The starting design is a 71-residue minibinder that lays its first two helices across the strands and loops of its target, a bacterial DUF1203 domain-containing protein. Every structure and binding effect described here is computed, not measured.

Target sequence: MEQENKMLRSKKLKPERNTPMTGYRIVAVSDELSERVRTTLKSPQYGHPAFIEIANGCGPCRSCLRKFEEGKEERVLFTYNPFEGISDLPAPGPIFVHREDCKKYEGETFPEELRDLLLVLDGHKKDGMLTRREQIEDGGVDERIQQMLKDPDIEYIQVRNGQAGCFITRIERTANDN

Starting binder sequence: MTKKEKARKKLRKNIRKYIKEFEIFFKGDKLYTPSSATWYVLSRIFESFNVGLPRKEIVKEAKKIVKEILK

Co-folded model of the target and the binder:
Amino acid sequence: MEQENKMLRSKKLKPERNTPMTGYRIVAVSDELSERVRTTLKSPQYGHPAFIEIANGCGPCRSCLRKFEEGKEERVLFTYNPFEGISDLPAPGPIFVHREDCKKYEGETFPEELRDLLLVLDGHKKDGMLTRREQIEDGGVDERIQQMLKDPDIEYIQVRNGQAGCFITRIERTANDN
Amino acid sequence: MTKKEKARKKLRKNIRKYIKEFEIFFKGDKLYTPSSATWYVLSRIFESFNVGLPRKEIVKEAKKIVKEILK
């Protein structure tokens, strides 16, 4: 309470209340892409073999944005590039989806199960250039997302594992801003 | 064997495993380079388990083994 009130009386926080703030949405890996990789066992973008494995570690499913139950759930490992439409793409990284069907994450806030990960938020221009990088050490990920999206140079945010560097999900503004 | 010695052995085993995955994905591709392989291996290691070793040691070992295999 008192710490929140001290933070909120900063002049930097007041413009956030008075500025048209767009909501944001989490853009998880689509159900269509997930179904394709489960069905074909090939990377949809590259045609590389996908691998089925028993889950281990903390890497989440990129469709439902939930952690796997270690040692019990199967996941599909495949190569994926989150930079759509750019020539000379960076190296694709491995990502996971559940082997079994799951629902694409559709929540309006940051996925609860991922809040304990060491996270990095990368702000990208439309052409994919990284303009801003923020580490999340201590909660407040929703507030940090909203603050980053006030910067007009940031077209979208990519969320990455801060330890591993793997792509987790994408964040966009909702279209209801003036 | 100490906990750290067990961790190093497991680390090296997994580095070699992940280099084989990388080769399956990228052999014949312009991205088939030691730099890309190192990045792939480290991504897989850090996402797949807690190694129990300092990050600098993990990175050094991955670079060493990648160079050994992809020369």

On binder helix 1, I24 and F25 rest against target P49 and F51, while E21 lies near the like-charged target E53. In the following loop, K30 forms a salt bridge with target D88. Helix 2 sets W39 and Y40 along the target stretch from P92 to P94, and it pairs R44 with target E53 and E47 with target R62. From helix 3, R55 reaches the backbone of target Q163. Each step edits the template, meaning the best binder so far.

Step 1 makes E21->K, and predicted engagement of the target wanes. Replacing a glutamate near target E53 with a positive side chain looks attractive on paper, but the variant cannot be placed reliably on the target. The original contacts do not explain the loss, and E21 stays.

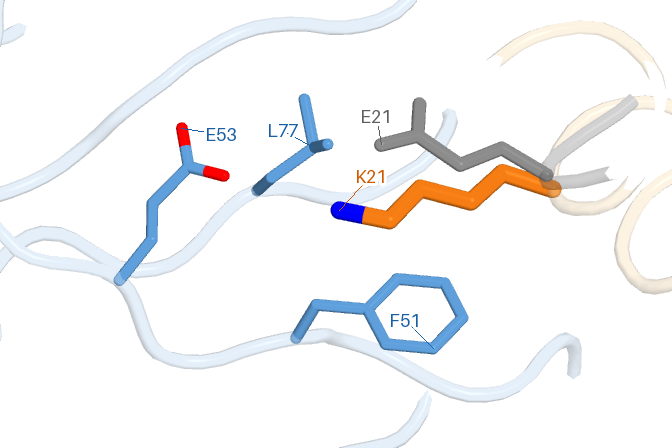
Binder edit E21->K, with the old side chain in gray, the new one in orange, and target F51, E53 and L77 in blue. In every panel, a dashed line is a polar contact in that particular model; the discussion ignores those that don't recur across predictions.

In step 2, S43->L with R55->P makes modelled binding weaker. Binder S43 only grazes target A164 and C166, and R55 hydrogen-bonds to the backbone of target Q163. The variant has no dependable bound structure. Leucine may crowd the interface, or proline may disturb helix 3, and neither edit is kept.

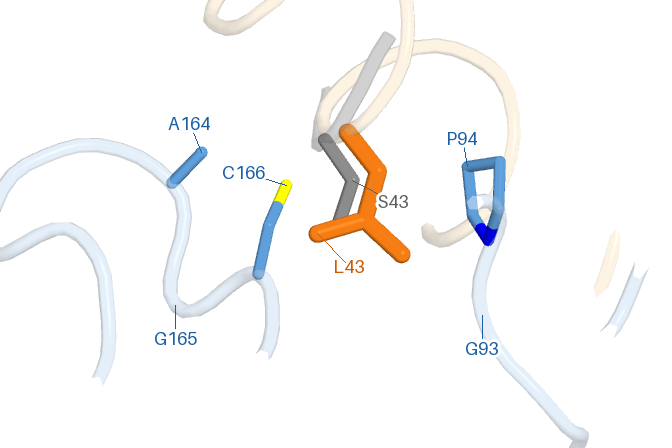
Binder edit S43->L beside target P94, A164 and C166.

Carrying F25->Y and R44->W in step 3, the binder is expected to be far weaker than the template. F25 normally nestles among target H48, P49, F51 and T79, and R44 lies across target L77 and P94 while pairing with E53. No convincing arrangement emerges. Tryptophan cannot make that salt bridge, though the added tyrosine hydroxyl could also be at fault.

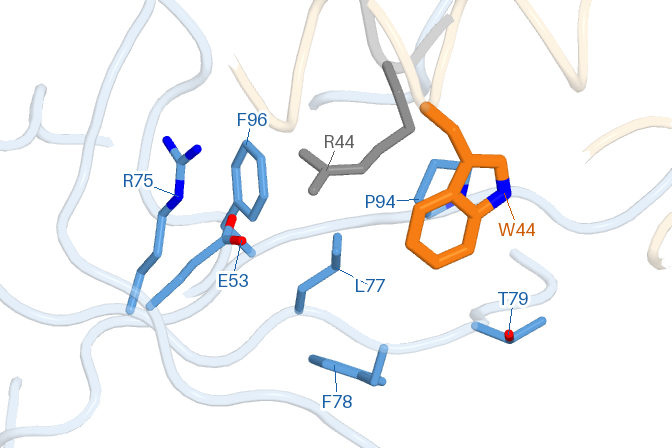
Binder edit R44->W among target E53, R75, L77 and P94.

Step 4 pairs E21->D with R44->K, and computed engagement falls. Both positions sit near target E53 and both keep their charge, yet the binder's placement becomes uncertain. Charge alone seems insufficient, so side-chain reach or arginine's flat, hydrogen-bonding tip may matter too.

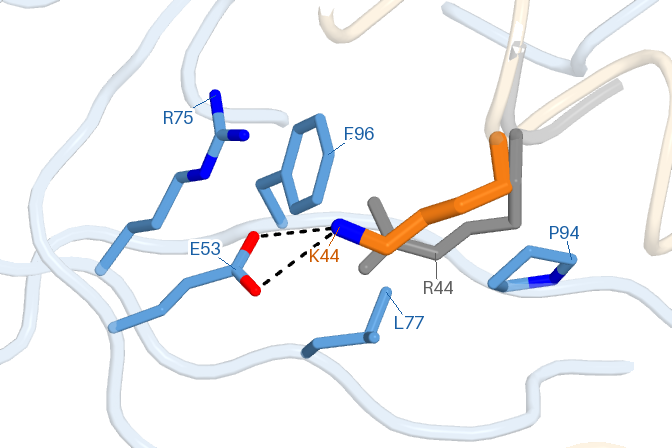
Binder edit R44->K near target E53, L77 and P94.

In step 5, E21->V makes predicted binding much weaker. Valine removes the like charge beside target E53, but no trustworthy complex results. With lysine and valine each losing alone, glutamate may be supporting the binder's own helix, which a beta-branched valine would suit poorly. The template is still the starting design.

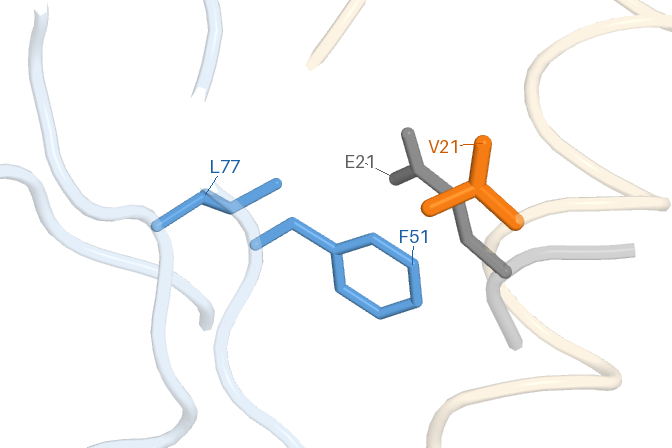
Binder edit E21->V with target F51 and L77.

With K30->P and E47->K in step 6, the binder is predicted to hold far more weakly than the template. These edits remove the salt-bridge partners of target D88 and R62, and the model settles on no clear binding mode. A lysine facing R62 would plausibly be repelled, but its effect cannot be separated from that of the loop proline.

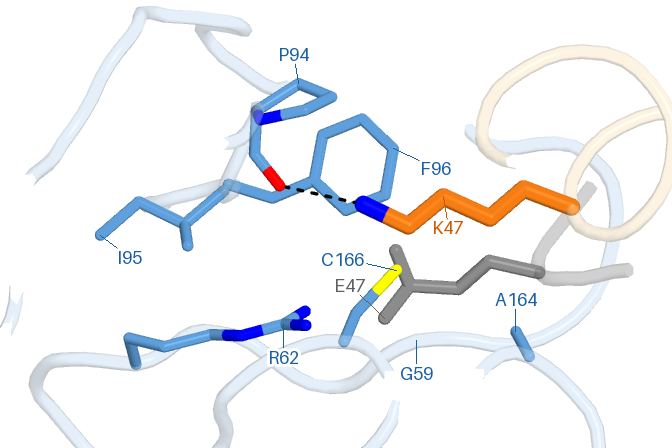
Binder edit E47->K near target G59, R62, F96 and C166.

Step 7 makes F49->H, and predicted engagement intensifies. This loop position is peripheral: phenylalanine brushes target N56 and G57, and histidine brushes only G57. The gains appear next door, where binder E47 adds a backbone hydrogen bond with target G59 and binder S48 bonds to target R75. The smaller, more polar ring may let the end of helix 2 settle better. H49 enters the template.

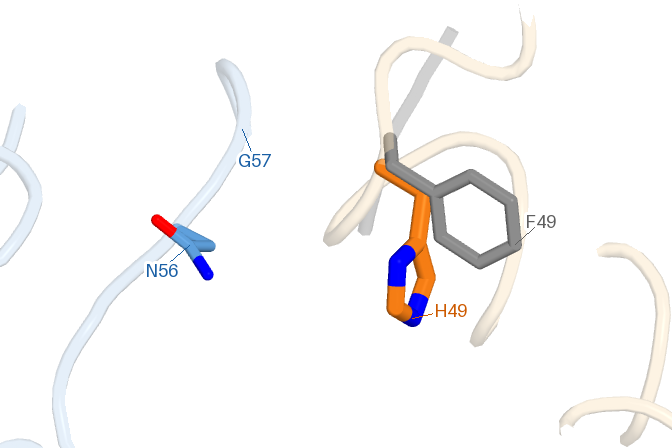
Binder edit F49->H beside target N56 and G57.

In step 8, S43->A with E47->Q makes computed binding weaker. Alanine picks up contact with target P94. Glutamine still lies against target F96 and C166, but the salt bridge to R62 becomes a neutral hydrogen bond and the bond to N161 disappears. Binder W39 also loses its bond to the backbone of target A164. New contacts, such as binder F26 on target T79, evidently do not compensate. The missing charge is a likely cause, although two edits are in play.

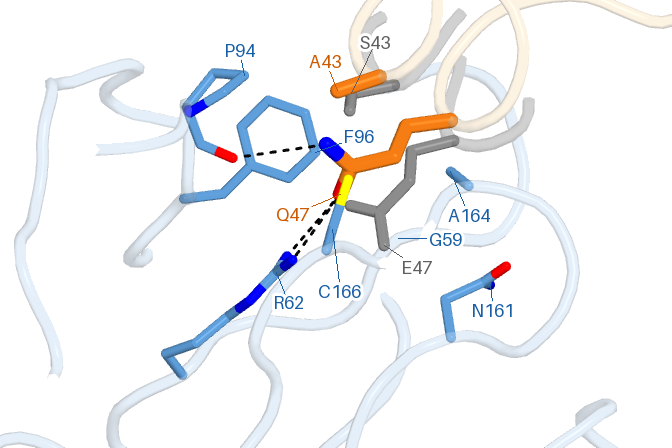
Binder edits E47->Q and S43->A with target R62, P94, F96 and N161.

Carrying F46->W in step 9, the binder is expected to be weaker than the template. Either ring on helix 2 leans on target Q163 and A164, and the variant even adds contacts, from binder S48 to target N56 and from binder R55 to target Q163. The contacts do not account for the decline, a reminder that touching more need not mean fitting better.

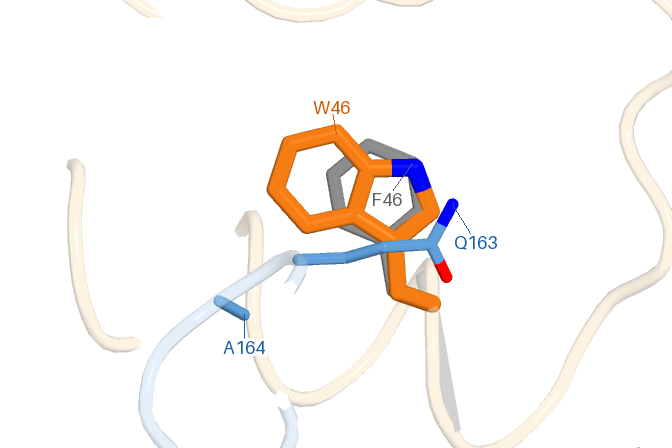
Binder edit F46->W against target Q163 and A164.

Step 10 makes S36->L, and modelled engagement grows. Serine at this helix 2 position has no lasting contact with the target, whereas leucine reaches target A91. Extending the interface onto that small residue plausibly supplies the gain, and L36 is carried forward.

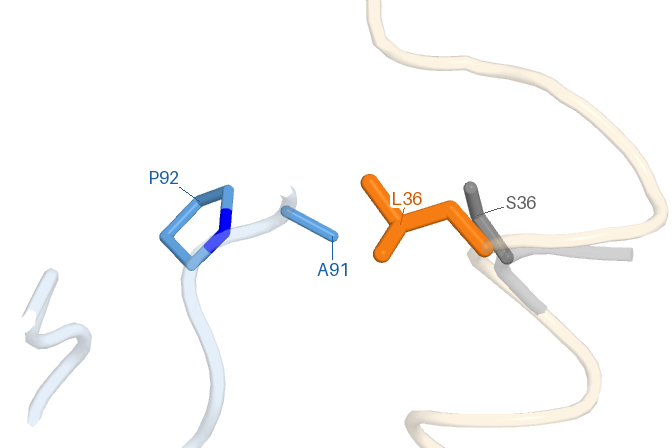
Binder edit S36->L beside target A91 and P92.

In step 11, F25->Y with S48->Y makes predicted binding much weaker. In the template, F25 fills the patch around target P49 and F51, and the small S48 hydrogen-bonds to target R75. The variant finds no reliable seat. A bulky ring may not fit in the serine's place, but F25->Y also featured in the large loss of step 3, so both edits remain suspect.

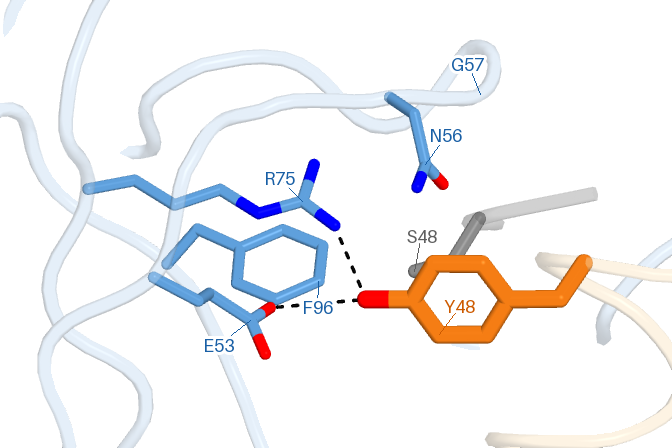
Binder edit S48->Y among target N56, G57, R75 and F96.

With L31->Y and K71->G in step 12, the binder is predicted to be stronger than the template. Loop residue L31 only skims target L89 and P92, while tyrosine lies against A91 and P92. Aromatic rings often stack well on proline, which makes this the likelier source of the gain. Binder position 71 has no persistent target contact before or after, but it is not tested separately. Both edits join the template.

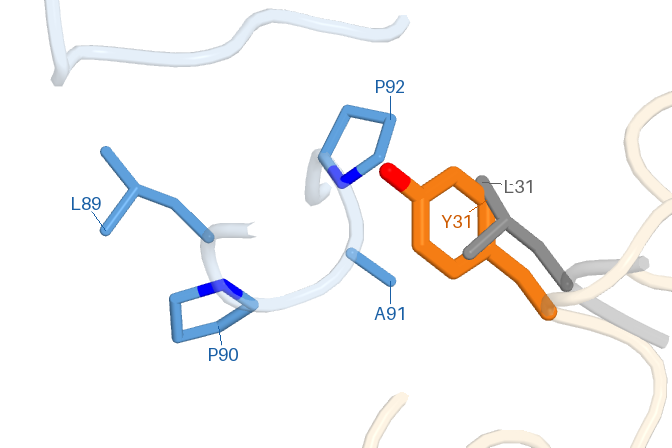
Binder edit L31->Y along target L89, P90, A91 and P92.

Step 13 combines R44->K with E47->R, and computed engagement drops sharply. The original residues pair with target E53 and R62, and without them no credible complex is found. As in step 6, a positive residue replaces the partner of R62, so repulsion is a reasonable guess. The lysine may add a cost of its own.

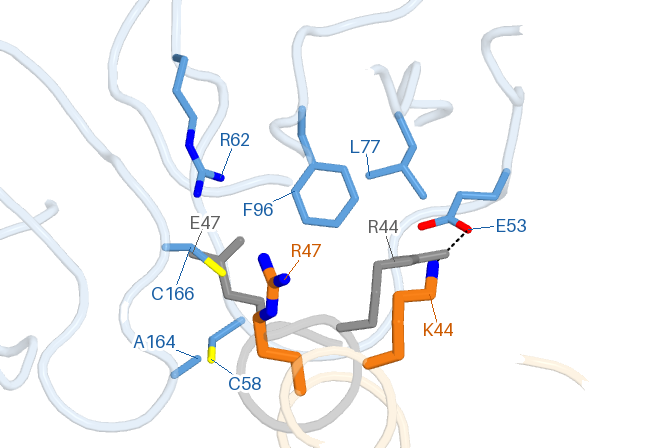
Binder edits E47->R and R44->K with target E53, R62, L77 and F96.

In step 14, S43->A alone leaves predicted binding about the same. Serine and alanine both sit against target P94, so the hydroxyl appears dispensable. This points to E47->Q as the costly edit in step 8, although the template has changed since then. S43 stays.

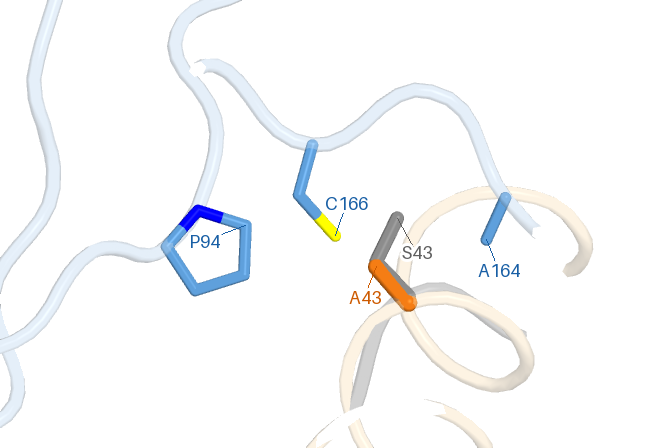
Binder edit S43->A near target P94, A164 and C166.

Carrying E47->D in step 15, the binder is expected to be weaker than the template. Aspartate keeps the charge, touches target F96 and hydrogen-bonds to the backbone of G59, but it loses the salt bridge with R62 and the contact with C166. Binder F25 also slips off target P49. A side chain shorter by one carbon apparently cannot span this site.

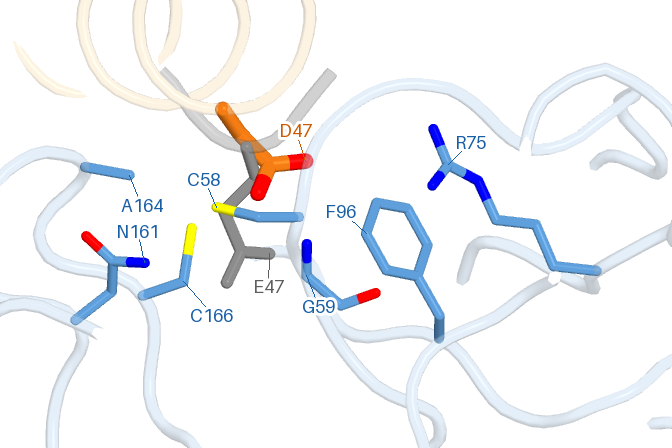
Binder edit E47->D with target C58, G59, F96 and C166.

Step 16 brings L36->D and F46->Y, and predicted engagement strengthens. Aspartate touches target A91 as leucine did, and tyrosine keeps phenylalanine's place on target Q163 and A164. These unchanged partners leave the gain unexplained, and neither edit can claim it alone. Binder position 36 evidently need not be hydrophobic. Both edits pass into the template.

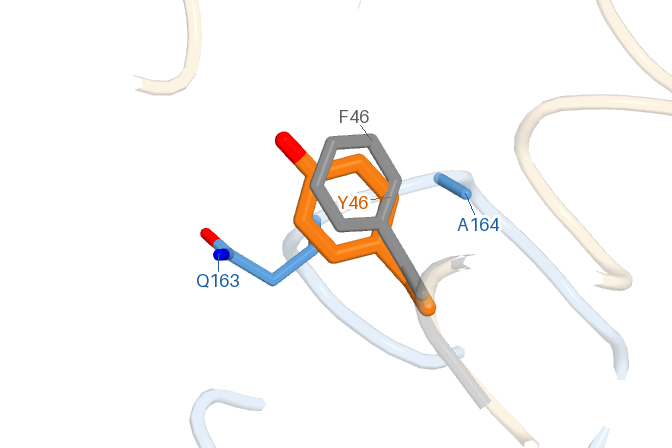
Binder edit F46->Y against target Q163 and A164.

In step 17, R44->F makes modelled binding far weaker. Phenylalanine could in principle cover target L77 and P94, but it offers no charge to E53, and the binder no longer docks convincingly. This single edit suggests that arginine is valuable here despite the like charge of nearby target R75.

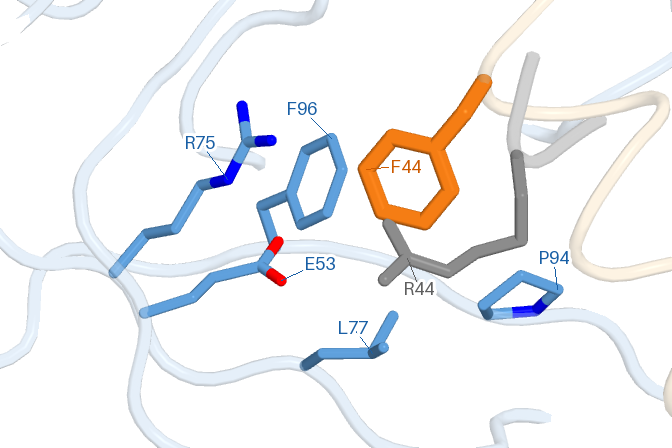
Binder edit R44->F among target E53, R75, L77 and P94.

With E47->D tried on the updated template in step 18, the binder is again predicted to be weaker. Aspartate stays on target F96 but gives up the links to R62 and N161. Binder W39 loses its hold on target P92 and A164, and binder S43 leaves target P94, suggesting that the shortening unsettles helix 2 more widely. E47 is retained.

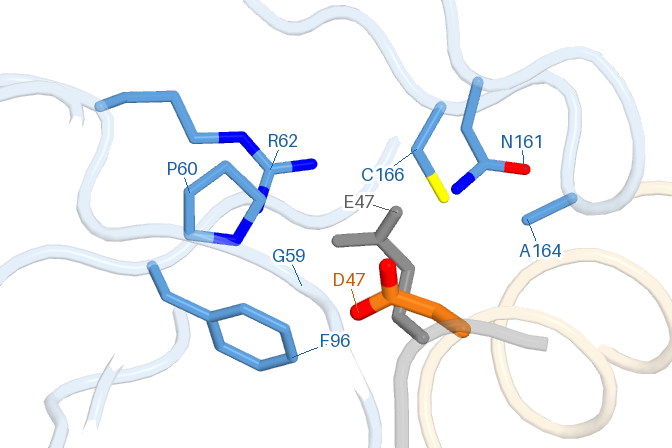
Binder edit E47->D with target G59, R62, F96 and N161.

The best design is the template from step 16, which is predicted to bind far better than the start. It carries L31->Y, S36->D (by way of leucine), F46->Y, F49->H and K71->G.

Final binder sequence: MTKKEKARKKLRKNIRKYIKEFEIFFKGDKYYTPSDATWYVLSRIYESHNVGLPRKEIVKEAKKIVKEILG

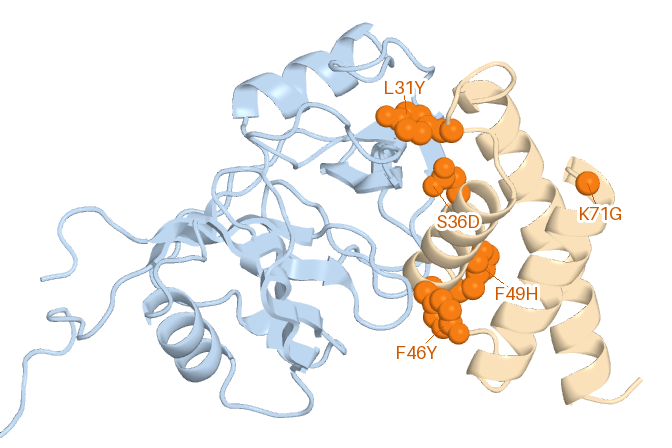
The final complex, with the target in pale blue, the binder in pale orange and the side chains that differ from the start as orange spheres.

The predictions favor a binder anchored by long, charged side chains on helix 2. Arginine at 44 pairs with target E53 while covering L77 and P94, and glutamate at 47 reaches target R62 while lying against F96 and C166. Around them, the best design keeps hydrophobic I24 and F25 on target P49 and F51, aromatic F26, W39 and Y40 along target P92 to P94, and K30 opposite target D88, although none of these is probed alone.

The predicted gains lie at the rim. The favored binder has tyrosine at 31, which in the final model covers target P90 to P92 and hydrogen-bonds to the backbone of L89 and P90. It also has a side chain at 36 that reaches target A91, tyrosine at 46 and histidine at 49, with small residues retained at 43 and 48. The predictions disfavor replacing E21 or R44, shortening E47 and putting tryptophan at 46. On the less certain evidence of paired edits, they also argue against neutralizing or reversing E47, adding bulk at 43 or 48, placing tyrosine at 25, and introducing proline at 30 or 55.